# Nanobody substitutions against a Neorickettsia ribonuclease P protein

The target is the protein component of ribonuclease P from Neorickettsia.

Target sequence: MRLRGVKILSGRTFRYYQCNSFGCRSGSILLLISRGTTVEPVVGFIVTKKVGSAVKRNKVRRKLRGLLPFLVSMKKLLNRAYIFIPSPASVFSDFSAMREDVLSCLERAGRSH

Starting nanobody, numbered sequentially along the chain: QVQLQESGGGTVQPGGSLKLSCSAAPEGSSSILSMGWFRQAPGQEREFVAGILLVIDSPYYADSVKGRFTISRDNAMNAVYLQMNSVKAEDTAVYYCAARRENEPGPIFRNARYWGQGTQVTVSS

Co-folded model of the target and the binder:
């Protein structure tokens, strides 16, 4: 599945990037960003059962996915893999708070490589 | 800060098995992002063996141990184990437990900031 300017990862490709990534947490979001470059920006979401029911997990996933058009338009995504891992607290985060957490992680990771 | 303590080292025959344990002291353990094992043989640089990303319980292995070693943790989230099966002579080394906290700058498994004192594993016939 694709949005313009970014590819959505699924399945087992996350394993490689998990090991070779920078990690940053802000609020309810842990963001892993690959050390290696990709052909195009790619993103993945790991929403564990600790977040809650399937309904709650899908809601959180939709909010995170909803940030992608903004991140693409603002050129916040480089040619790397980005893995979003929300904590259980993310169930209670509104879109604006989640956006601020993601932007904070991206800025911090940019300084750390 | 994170204080780590290893145990379980010893002598094992080739093809045998050994289980290493590492525990983190309760202080600071709630902010641990990853835990893992490195090893160092005489005259060699310390190398990554296995690690686990605690938030999702995702294990990672060096190619040299994949299929033979298994990393796991208990439900308490402050201890990890390395099950070493089908051991070989080249597995002889001091094994170090290592950890990384959340919100520290830099890469997850490359920049382990906290280390145990090490436990010797010797594979000999």
């Amino acid at each position: 599945m694709r949005l313009r300017g970014v590819k959505i990862l699924s399945g087992r490709t996350f394993r490689y990037y998990q090991c070779n990534s920078f990690g940053c947490r802000s609020g309810s979001i842990l963001l892993l960003i690959s050390r290696g470059t990709t052909v195009e920006p790619v993103v993945g979401f790991i929403v564990t059962k600790k977040v809650g029911s399937a309904v709650k997990r899908n809601k959180v996933r939709r909010k995170l996915r909803g940030l992608l058009p903004f991140l693409v338009s603002m050129k916040k995504l480089l040619n790397r893999a980005y893995i979003f891992i929300p904590s259980p607290a993310s169930v209670f985060s509104d879109f604006s708070a989640m956006r601020e957490d993601v932007l904070s992680c991206l800025e911090r990771a940019g300084r750390s490589h | 800060q994170v204080q780590l303590q290893e145990s379980g080292g010893g002598t094992v025959q080739p093809g045998g098995s050994l289980k290493l344990s590492c525990s983190a002291a309760p202080e600071g353990s709630s902010s641990i992002l990853s835990m893992g094992w490195f090893r160092q043989a005489p005259g060699q640089e310390r190398e990554f063996v296995a690690g686990i990303l605690l938030v999702i319980d995702s294990p990672y292995y060096a190619d040299s141990v994949k299929g033979r070693f298994t990393i796991s943790r208990d439900n308490a989230m402050n201890a990890v184990y390395l099950q070493m099966n089908s051991v070989k002579a080249e597995d002889t080394a001091v094994y170090y437990c290592a950890a990384r906290r959340e919100n520290e700058p830099g890469p997850i498994f490359r920049n382990a900031r906290y280390w145990g004192q090490g436990t010797q594993v010797t594979v000999s016939s």

All structures and binding outcomes here are computed predictions, not measurements.

## G106S

The binder's Gly106, in CDR3, only grazes the target's Phe22. The mutant scores level with the starting nanobody, which remains the working design. Ser106 finds no lasting partner, and although the binder's Arg110 no longer sits near the similarly charged target Arg35, that brings no net gain.

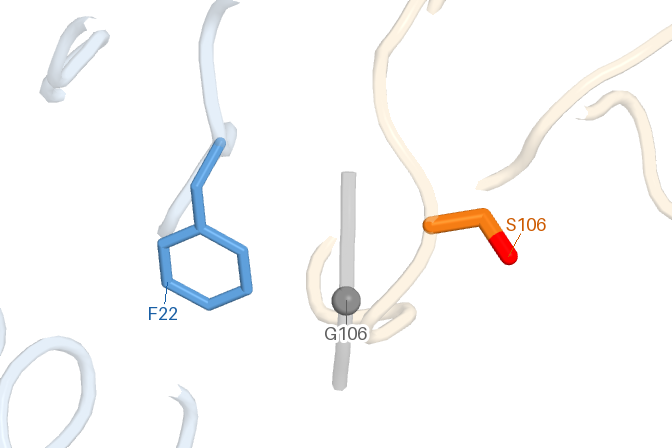
G106S beside the target's Phe22, with the old side chain in gray, the new one in orange and target residues in blue. These views use one predicted model apiece and draw its polar contacts as dashes; the discussion ignores those that don't recur across predictions.

## I56R + S58H

In the binder's CDR2, Ile56 rests against the target's Gln18, Ile46, Thr48 and Ile85, while Ser58 hydrogen-bonds to that same Gln18. This pair scores far below the working design and is dropped. The prediction cannot place the mutant reliably, so there are no new contacts to read. A charged arginine seems ill suited to a largely nonpolar patch, but histidine could also be responsible.

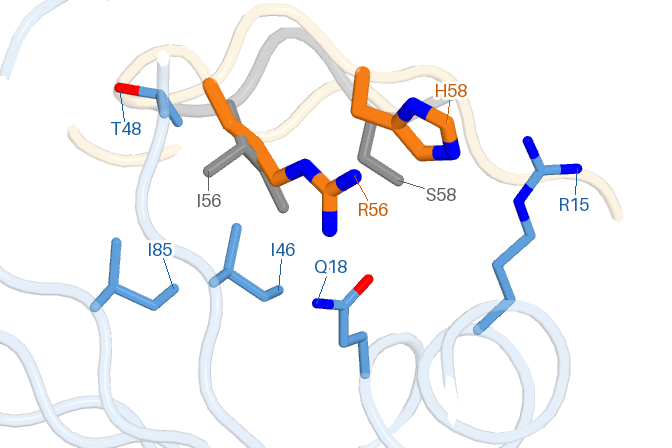
I56R + S58H with the target's Arg15, Gln18, Ile46, Thr48 and Ile85.

## I56Q + S58R + I108V

The same two CDR2 residues change, together with the binder's Ile108 in CDR3, which touches target Leu32 and makes a main-chain hydrogen bond with target Ser21. The result scores far below the working design, again without a dependable binding geometry. Valine is a conservative replacement, so suspicion falls more on the polar Gln56 and the long Arg58, though this mutant cannot separate the three.

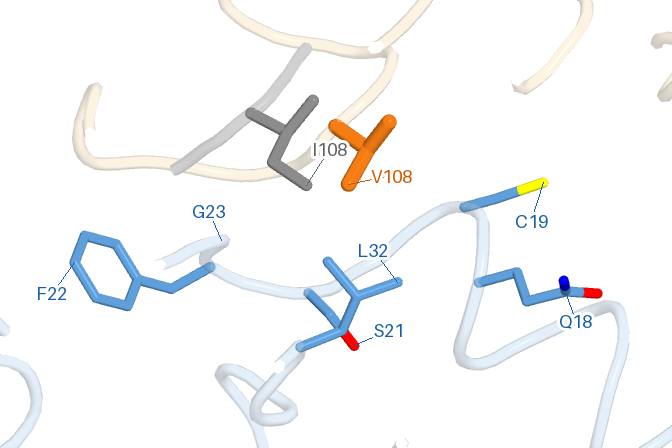
I108V among the target's Cys19, Ser21, Phe22 and Leu32.

## P107I

The binder's Pro107, in CDR3, lies against the target's Phe22 and Arg35. With isoleucine there, the mutant scores above the working design and replaces it.

Ile107 keeps the Arg35 contact and trades Phe22 for target Asn20 and Ser21. Elsewhere, binder Tyr60 gains contact with target Arg15, and binder Asn103 with target Cys24. Releasing proline's backbone constraint while keeping a nonpolar side chain may let the loop settle more closely.

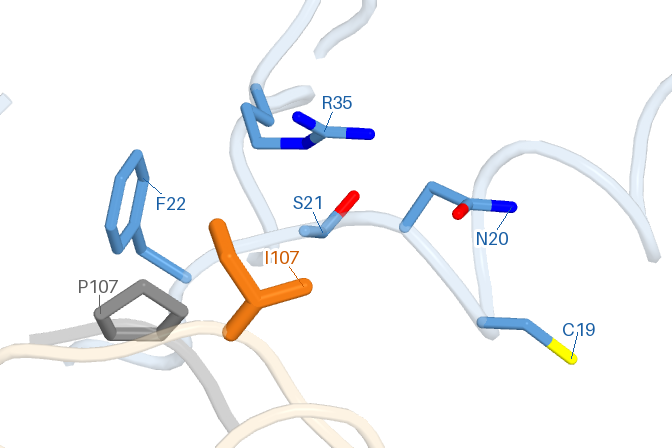
P107I with the target's Asn20, Ser21, Phe22 and Arg35.

## V55H + Y60W + E102P

Binder Val55 touches the target's Leu30 and Ile85. Binder Tyr60 lies along target Arg15, Gln18 and Cys19, hydrogen-bonding to Gln18, and binder Glu102 forms a salt bridge with target Arg25.

Changed together, they give a mutant that scores far below the working design, and no trustworthy complex emerges. The substitutions crowd a nonpolar site, remove a hydroxyl and delete an acid, any of which might contribute.

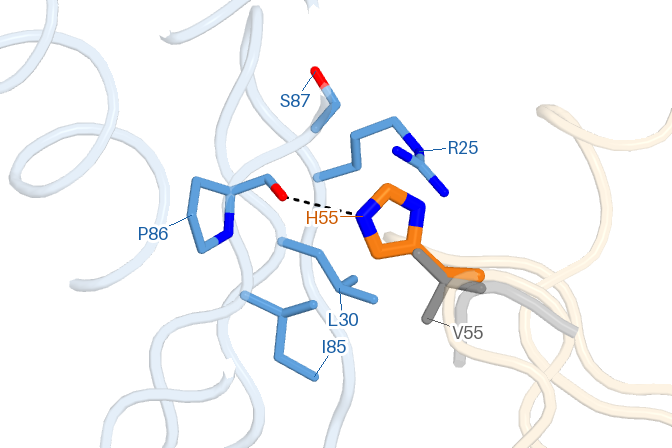
V55H near the target's Arg25, Leu30 and Ile85.

## E102D

Here the binder's Glu102, the CDR3 partner of target Arg25, is shortened by one methylene group. The mutant scores below the working design, so glutamate stays.

Asp102 still makes the salt bridge, but across the interface binder residues 58 to 60 lose their hold on target Arg15, while binder Ile56 picks up target Phe14. Perhaps the shorter acid can reach its partner only by shifting the whole nanobody.

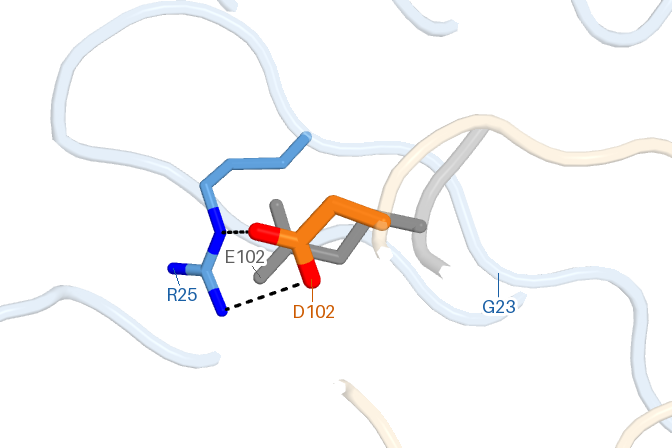
E102D beside the target's Gly23 and Arg25.

## S58D

In the current working design, binder Ser58 hydrogen-bonds to the target's Arg15. Aspartate in its place scores far below serine and is not kept.

The new contacts look attractive: Asp58 forms a salt bridge with Arg15 and a hydrogen bond to target Gln18. However, binder Tyr60 loses its own hydrogen bond to Gln18. The carboxylate may disturb this polar network at a greater cost than the ion pair repays.

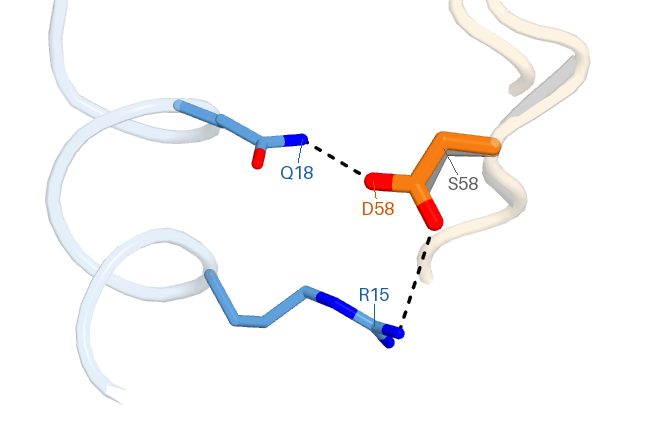
S58D with the target's Arg15 and Gln18.

## P59T + N111D

The binder's Pro59, in CDR2, hydrogen-bonds through its backbone to target Arg15, and its Asn111, in CDR3, has no regular partner. This mutant scores above the working design, and both substitutions are carried forward.

Thr59 keeps the backbone bond and Asp111 makes no consistent contact, so the contacts do not explain the gain. Extra negative charge could suit this arginine-rich target, but neither substitution is tested alone.

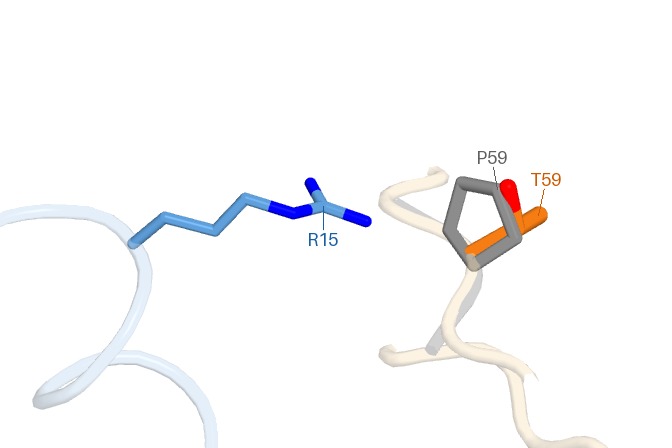
P59T next to the target's Arg15.

## V55L

Binder Val55 sits in CDR2 against the target's nonpolar Leu30 and Ile85. Leucine adds just one carbon, yet the mutant scores far below the working design and is discarded.

Leu55 retains both contacts, reaches target Ser87 and makes a backbone hydrogen bond to target Lys50. A broader footprint is evidently not enough. The site probably favors valine's compact, beta-branched shape, which would also fit the poor showing of the mutant containing histidine here.

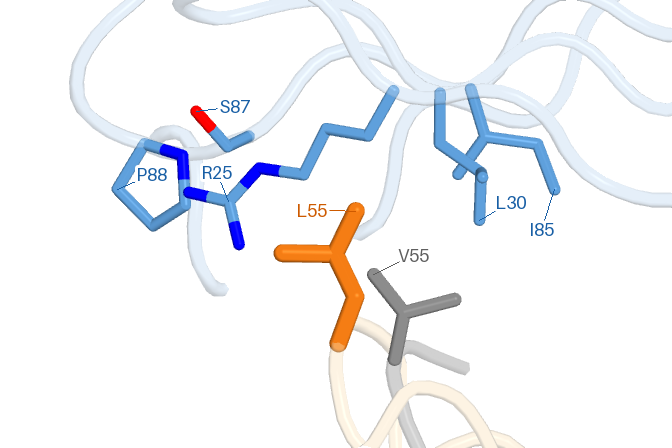
V55L among the target's Leu30, Ile85, Ser87 and Pro88.

## S58D with Thr59 and Asp111 in place

Binder Ser58 now hydrogen-bonds to both Arg15 and Gln18 of the target. On this background aspartate scores below the working design, a smaller penalty than before, and serine is retained.

Asp58 again pairs with Arg15, but it has no bond to Gln18. In both backgrounds, then, the salt bridge comes with the loss of a binder hydrogen bond to Gln18, suggesting that a small neutral hydroxyl fits these surroundings better.

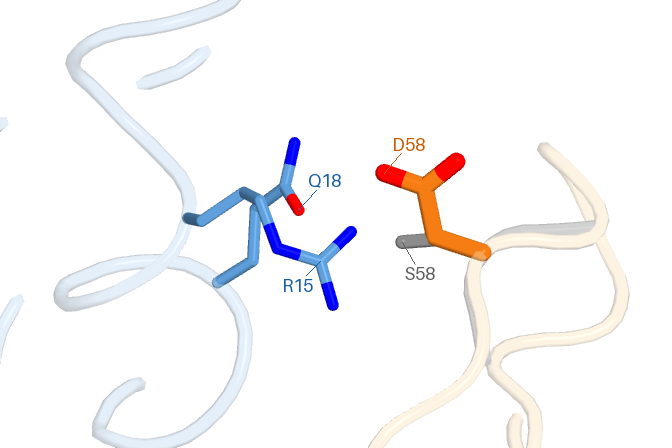
S58D in the Thr59 background, with the target's Arg15 and Gln18.

## V55M + Y60G + I107Q

These substitutions replace binder Val55 at target Leu30 and Ile85, binder Tyr60 along target Arg15, Gln18 and Cys19, and binder Ile107 at target Asn20, Ser21 and Arg35. The combination scores far below the working design.

Met55 makes the same contacts that leucine did, Gly60 merely brushes Cys19, and Gln107 keeps isoleucine's neighbors. Binder Asn103 also loses its main-chain bond to target Gly23. An oversized residue 55 and the missing aromatic ring are both plausible causes.

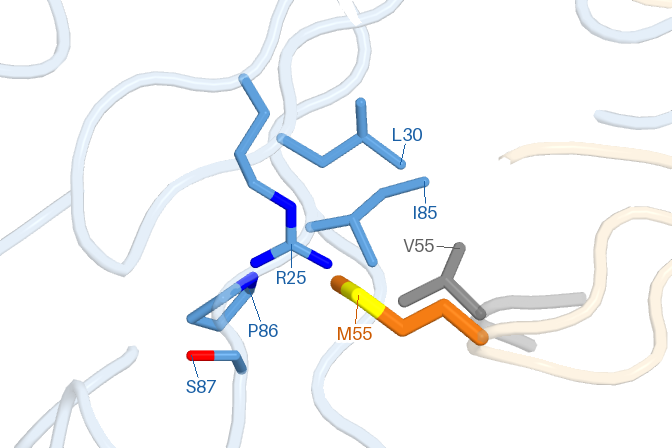
V55M near the target's Leu30, Ile85 and Ser87.

## I56T + Y60T + F109Y

Binder Ile56 contacts target Ile46, Thr48 and Ile85, while binder Tyr60 covers target Arg15, Gln18 and Cys19. The binder's Phe109 touches Cys19 too. This mutant also scores far below the working design.

Thr56 gains a hydrogen bond to Gln18 but loses Thr48, Thr60 reaches only Cys19, and Tyr109 behaves much like phenylalanine. Binder Ser58 gives up its bond to Gln18. The two smaller side chains probably leave too much of the target uncovered.

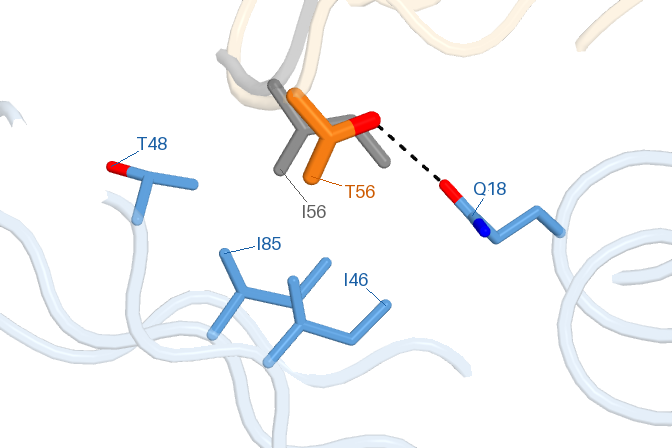
I56T with the target's Gln18, Ile46, Thr48 and Ile85.

## L33H + Y60L + R110Y

The binder's Leu33, in CDR1, leans on target Leu30, its Tyr60 hydrogen-bonds to target Gln18, and its Arg110 sits close to the positive target Arg35. Replacing all three scores far below the working design and leaves the binding mode unresolved. Any relief of charge repulsion may be outweighed by putting a polar ring at position 33 and losing tyrosine at 60.

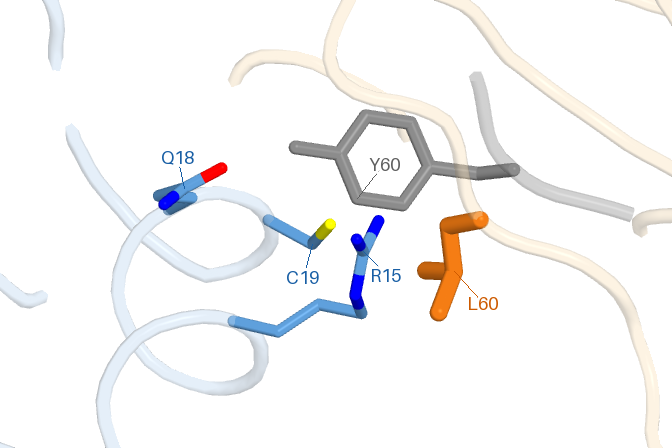
Y60L beside the target's Arg15, Gln18 and Cys19.

## I56F + D57Y

Binder Ile56 occupies the patch formed by target Ile46, Thr48 and Ile85, and the neighboring binder Asp57 makes a salt bridge with target Lys50. With two aromatics here, the mutant scores far below the working design.

Phe56 keeps Ile46 and Ile85 but exchanges Thr48 for target Gln18, and Tyr57 engages nothing consistently. The lost salt bridge is a likely cost, although a poorly fitting ring at 56 could add to it.

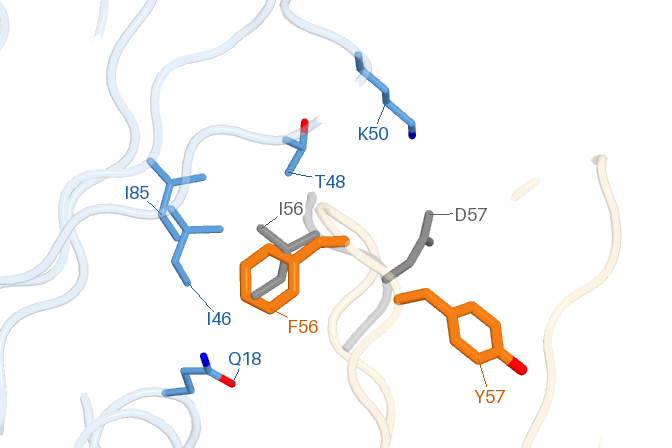
I56F + D57Y with the target's Gln18, Ile46, Thr48, Lys50 and Ile85.

## L33R + L53Y

Binder Leu33 contacts target Leu30, while binder Leu53, in CDR2, is only marginally in touch with target Gln18 and Leu32. The pair scores far below the working design, with no convincing placement on the target. Arginine would bring positive charge to a nonpolar spot near target Arg25, and tyrosine may be too bulky, but their effects cannot be separated.

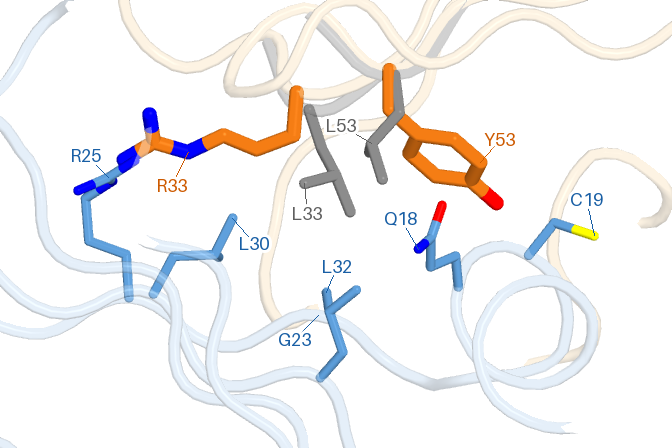
L33R + L53Y overlaid on the working design's pose, near the target's Gln18, Arg25, Leu30 and Leu32.

## E104D + F109S + A112P

All three positions are in the binder's CDR3: Glu104 skims target Phe22, Phe109 rests on target Cys19, and Ala112 has no consistent partner. The mutant scores above the working design and takes its place.

Ser109 now hydrogen-bonds to target Asn20, Asp104 only skims Phe22 and Gly23, and Pro112 stays clear of the target. CDR2 contacts shift too, with binder residues 53, 56 and 58 settling against target Gln18, while Val55 leaves target Leu30 and Ile56 leaves target Thr48 and Ile85. The new hydrogen bond or a proline-stiffened loop could explain the gain, but the credit belongs to the set.

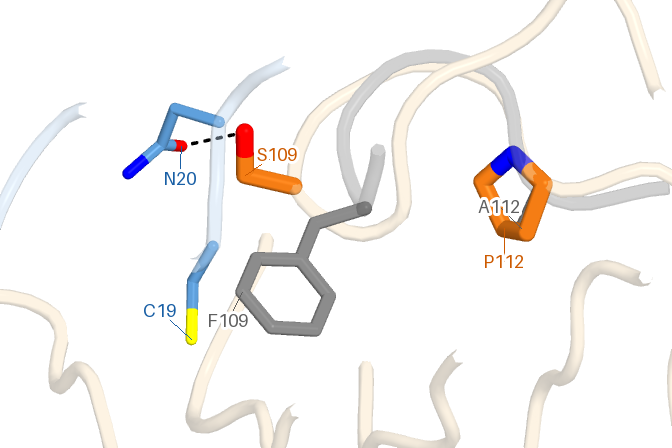
F109S + A112P near the target's Cys19 and Asn20, with the earlier binder overlaid on the mutant's pose.

## L53N

Binder Leu53 now lies against the target's Gln18. Asparagine, similar in size but polar, scores above the working design and is adopted.

Asn53 hydrogen-bonds to the backbone of Gln18. Binder Val55 regains target Leu30, binder Ile56 regains target Ile85, and binder Ile108 meets target Cys19, although the Leu33 contact with Leu30 and the Val55 contact with Ile85 disappear. A compact amide probably helps by satisfying a main-chain group that leucine can only cover.

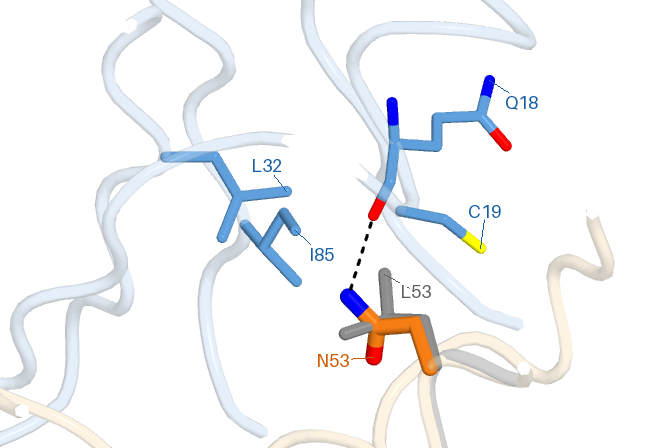
L53N with the target's Gln18, Cys19, Leu32 and Ile85.

## S58R

Binder Ser58 nestles against target Gln18 and hydrogen-bonds to it. Arginine scores far below the working design, and the prediction no longer settles on a complex. A long, positive side chain probably lacks room here and may be repelled by target Arg15. Taken with the aspartate results, this points to a site that prefers something small and neutral.

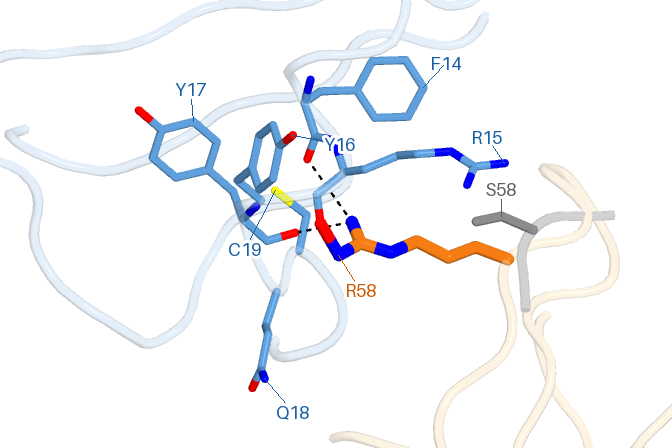
S58R beside the target's stretch from Phe14 to Cys19.

## L54F

The binder's Leu54, in CDR2, makes no persistent contact with the target. Phenylalanine scores far below the working design and yields no credible docked structure, so leucine stays. Direct contacts cannot account for this. The ring may distort the loop that presents binder Asn53, Val55 and Ile56.

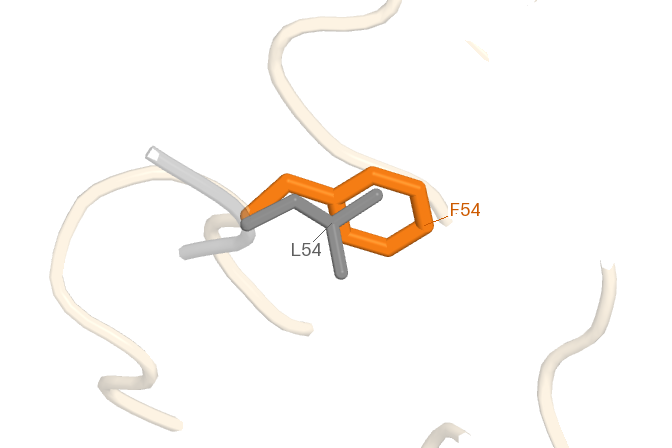
L54F in the binder, with no target residue near enough to be drawn.

## The final design and what the target favors

The best design overall carries L53N + P59T + E104D + P107I + F109S + N111D + A112P. It scores far above the starting nanobody, and its interface is predicted with confidence.

Final sequence: QVQLQESGGGTVQPGGSLKLSCSAAPEGSSSILSMGWFRQAPGQEREFVAGINLVIDSTYYADSVKGRFTISRDNAMNAVYLQMNSVKAEDTAVYYCAARRENDPGIISRDPRYWGQGTQVTVSS

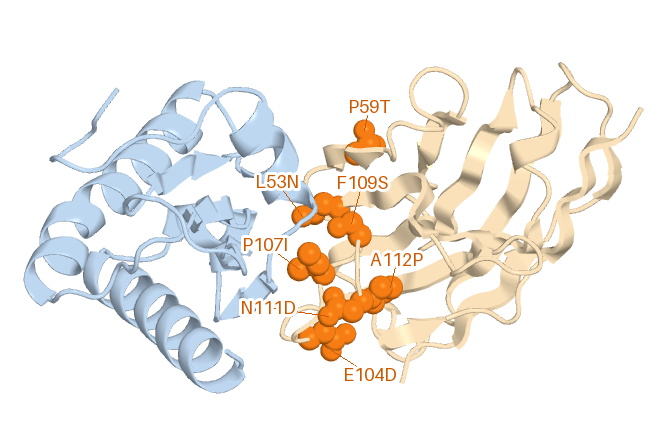
The final complex, with the target in pale blue, the binder in pale orange and side chains that differ from the start as orange spheres.

Around the target's Gln18 to Asn20, the predictions favor compact, neutral polar groups supported by an aromatic ring. Binder Asn53 bonds to the Gln18 backbone, Ser58 also bonds to Gln18, and Ser109 bonds to Asn20. Binder Tyr60 lies across target Tyr16, Cys19 and Asn20.

On the nonpolar surface, they favor modest aliphatic side chains: binder Leu33 on target Leu32, Val55 on target Leu30, and Ile56 on target Ile46 and Ile85. In CDR3, Ile107 is preferred to proline and meets target Asn20 and Ser21, while Ile108 covers target Cys19. Every mutant that alters binder position 33, 56 or 60 scores far lower, though always with other substitutions present.

Acids appear useful where their reach suits the target's arginines. Binder Glu102 pairs with Arg25 and is preferred to aspartate, and Asp111 pairs with Arg35 in the final model. Binder Asn103 adds a main-chain bond to target Gly23 and a hydrogen bond to target Arg108.

The predictions argue against either charge at binder position 58, anything larger than valine at 55, and phenylalanine at 54, even though that position makes no steady contact itself. An added salt bridge or extra packing is not favored for its own sake, particularly when it disturbs the hydrogen bonds around the target's Gln18.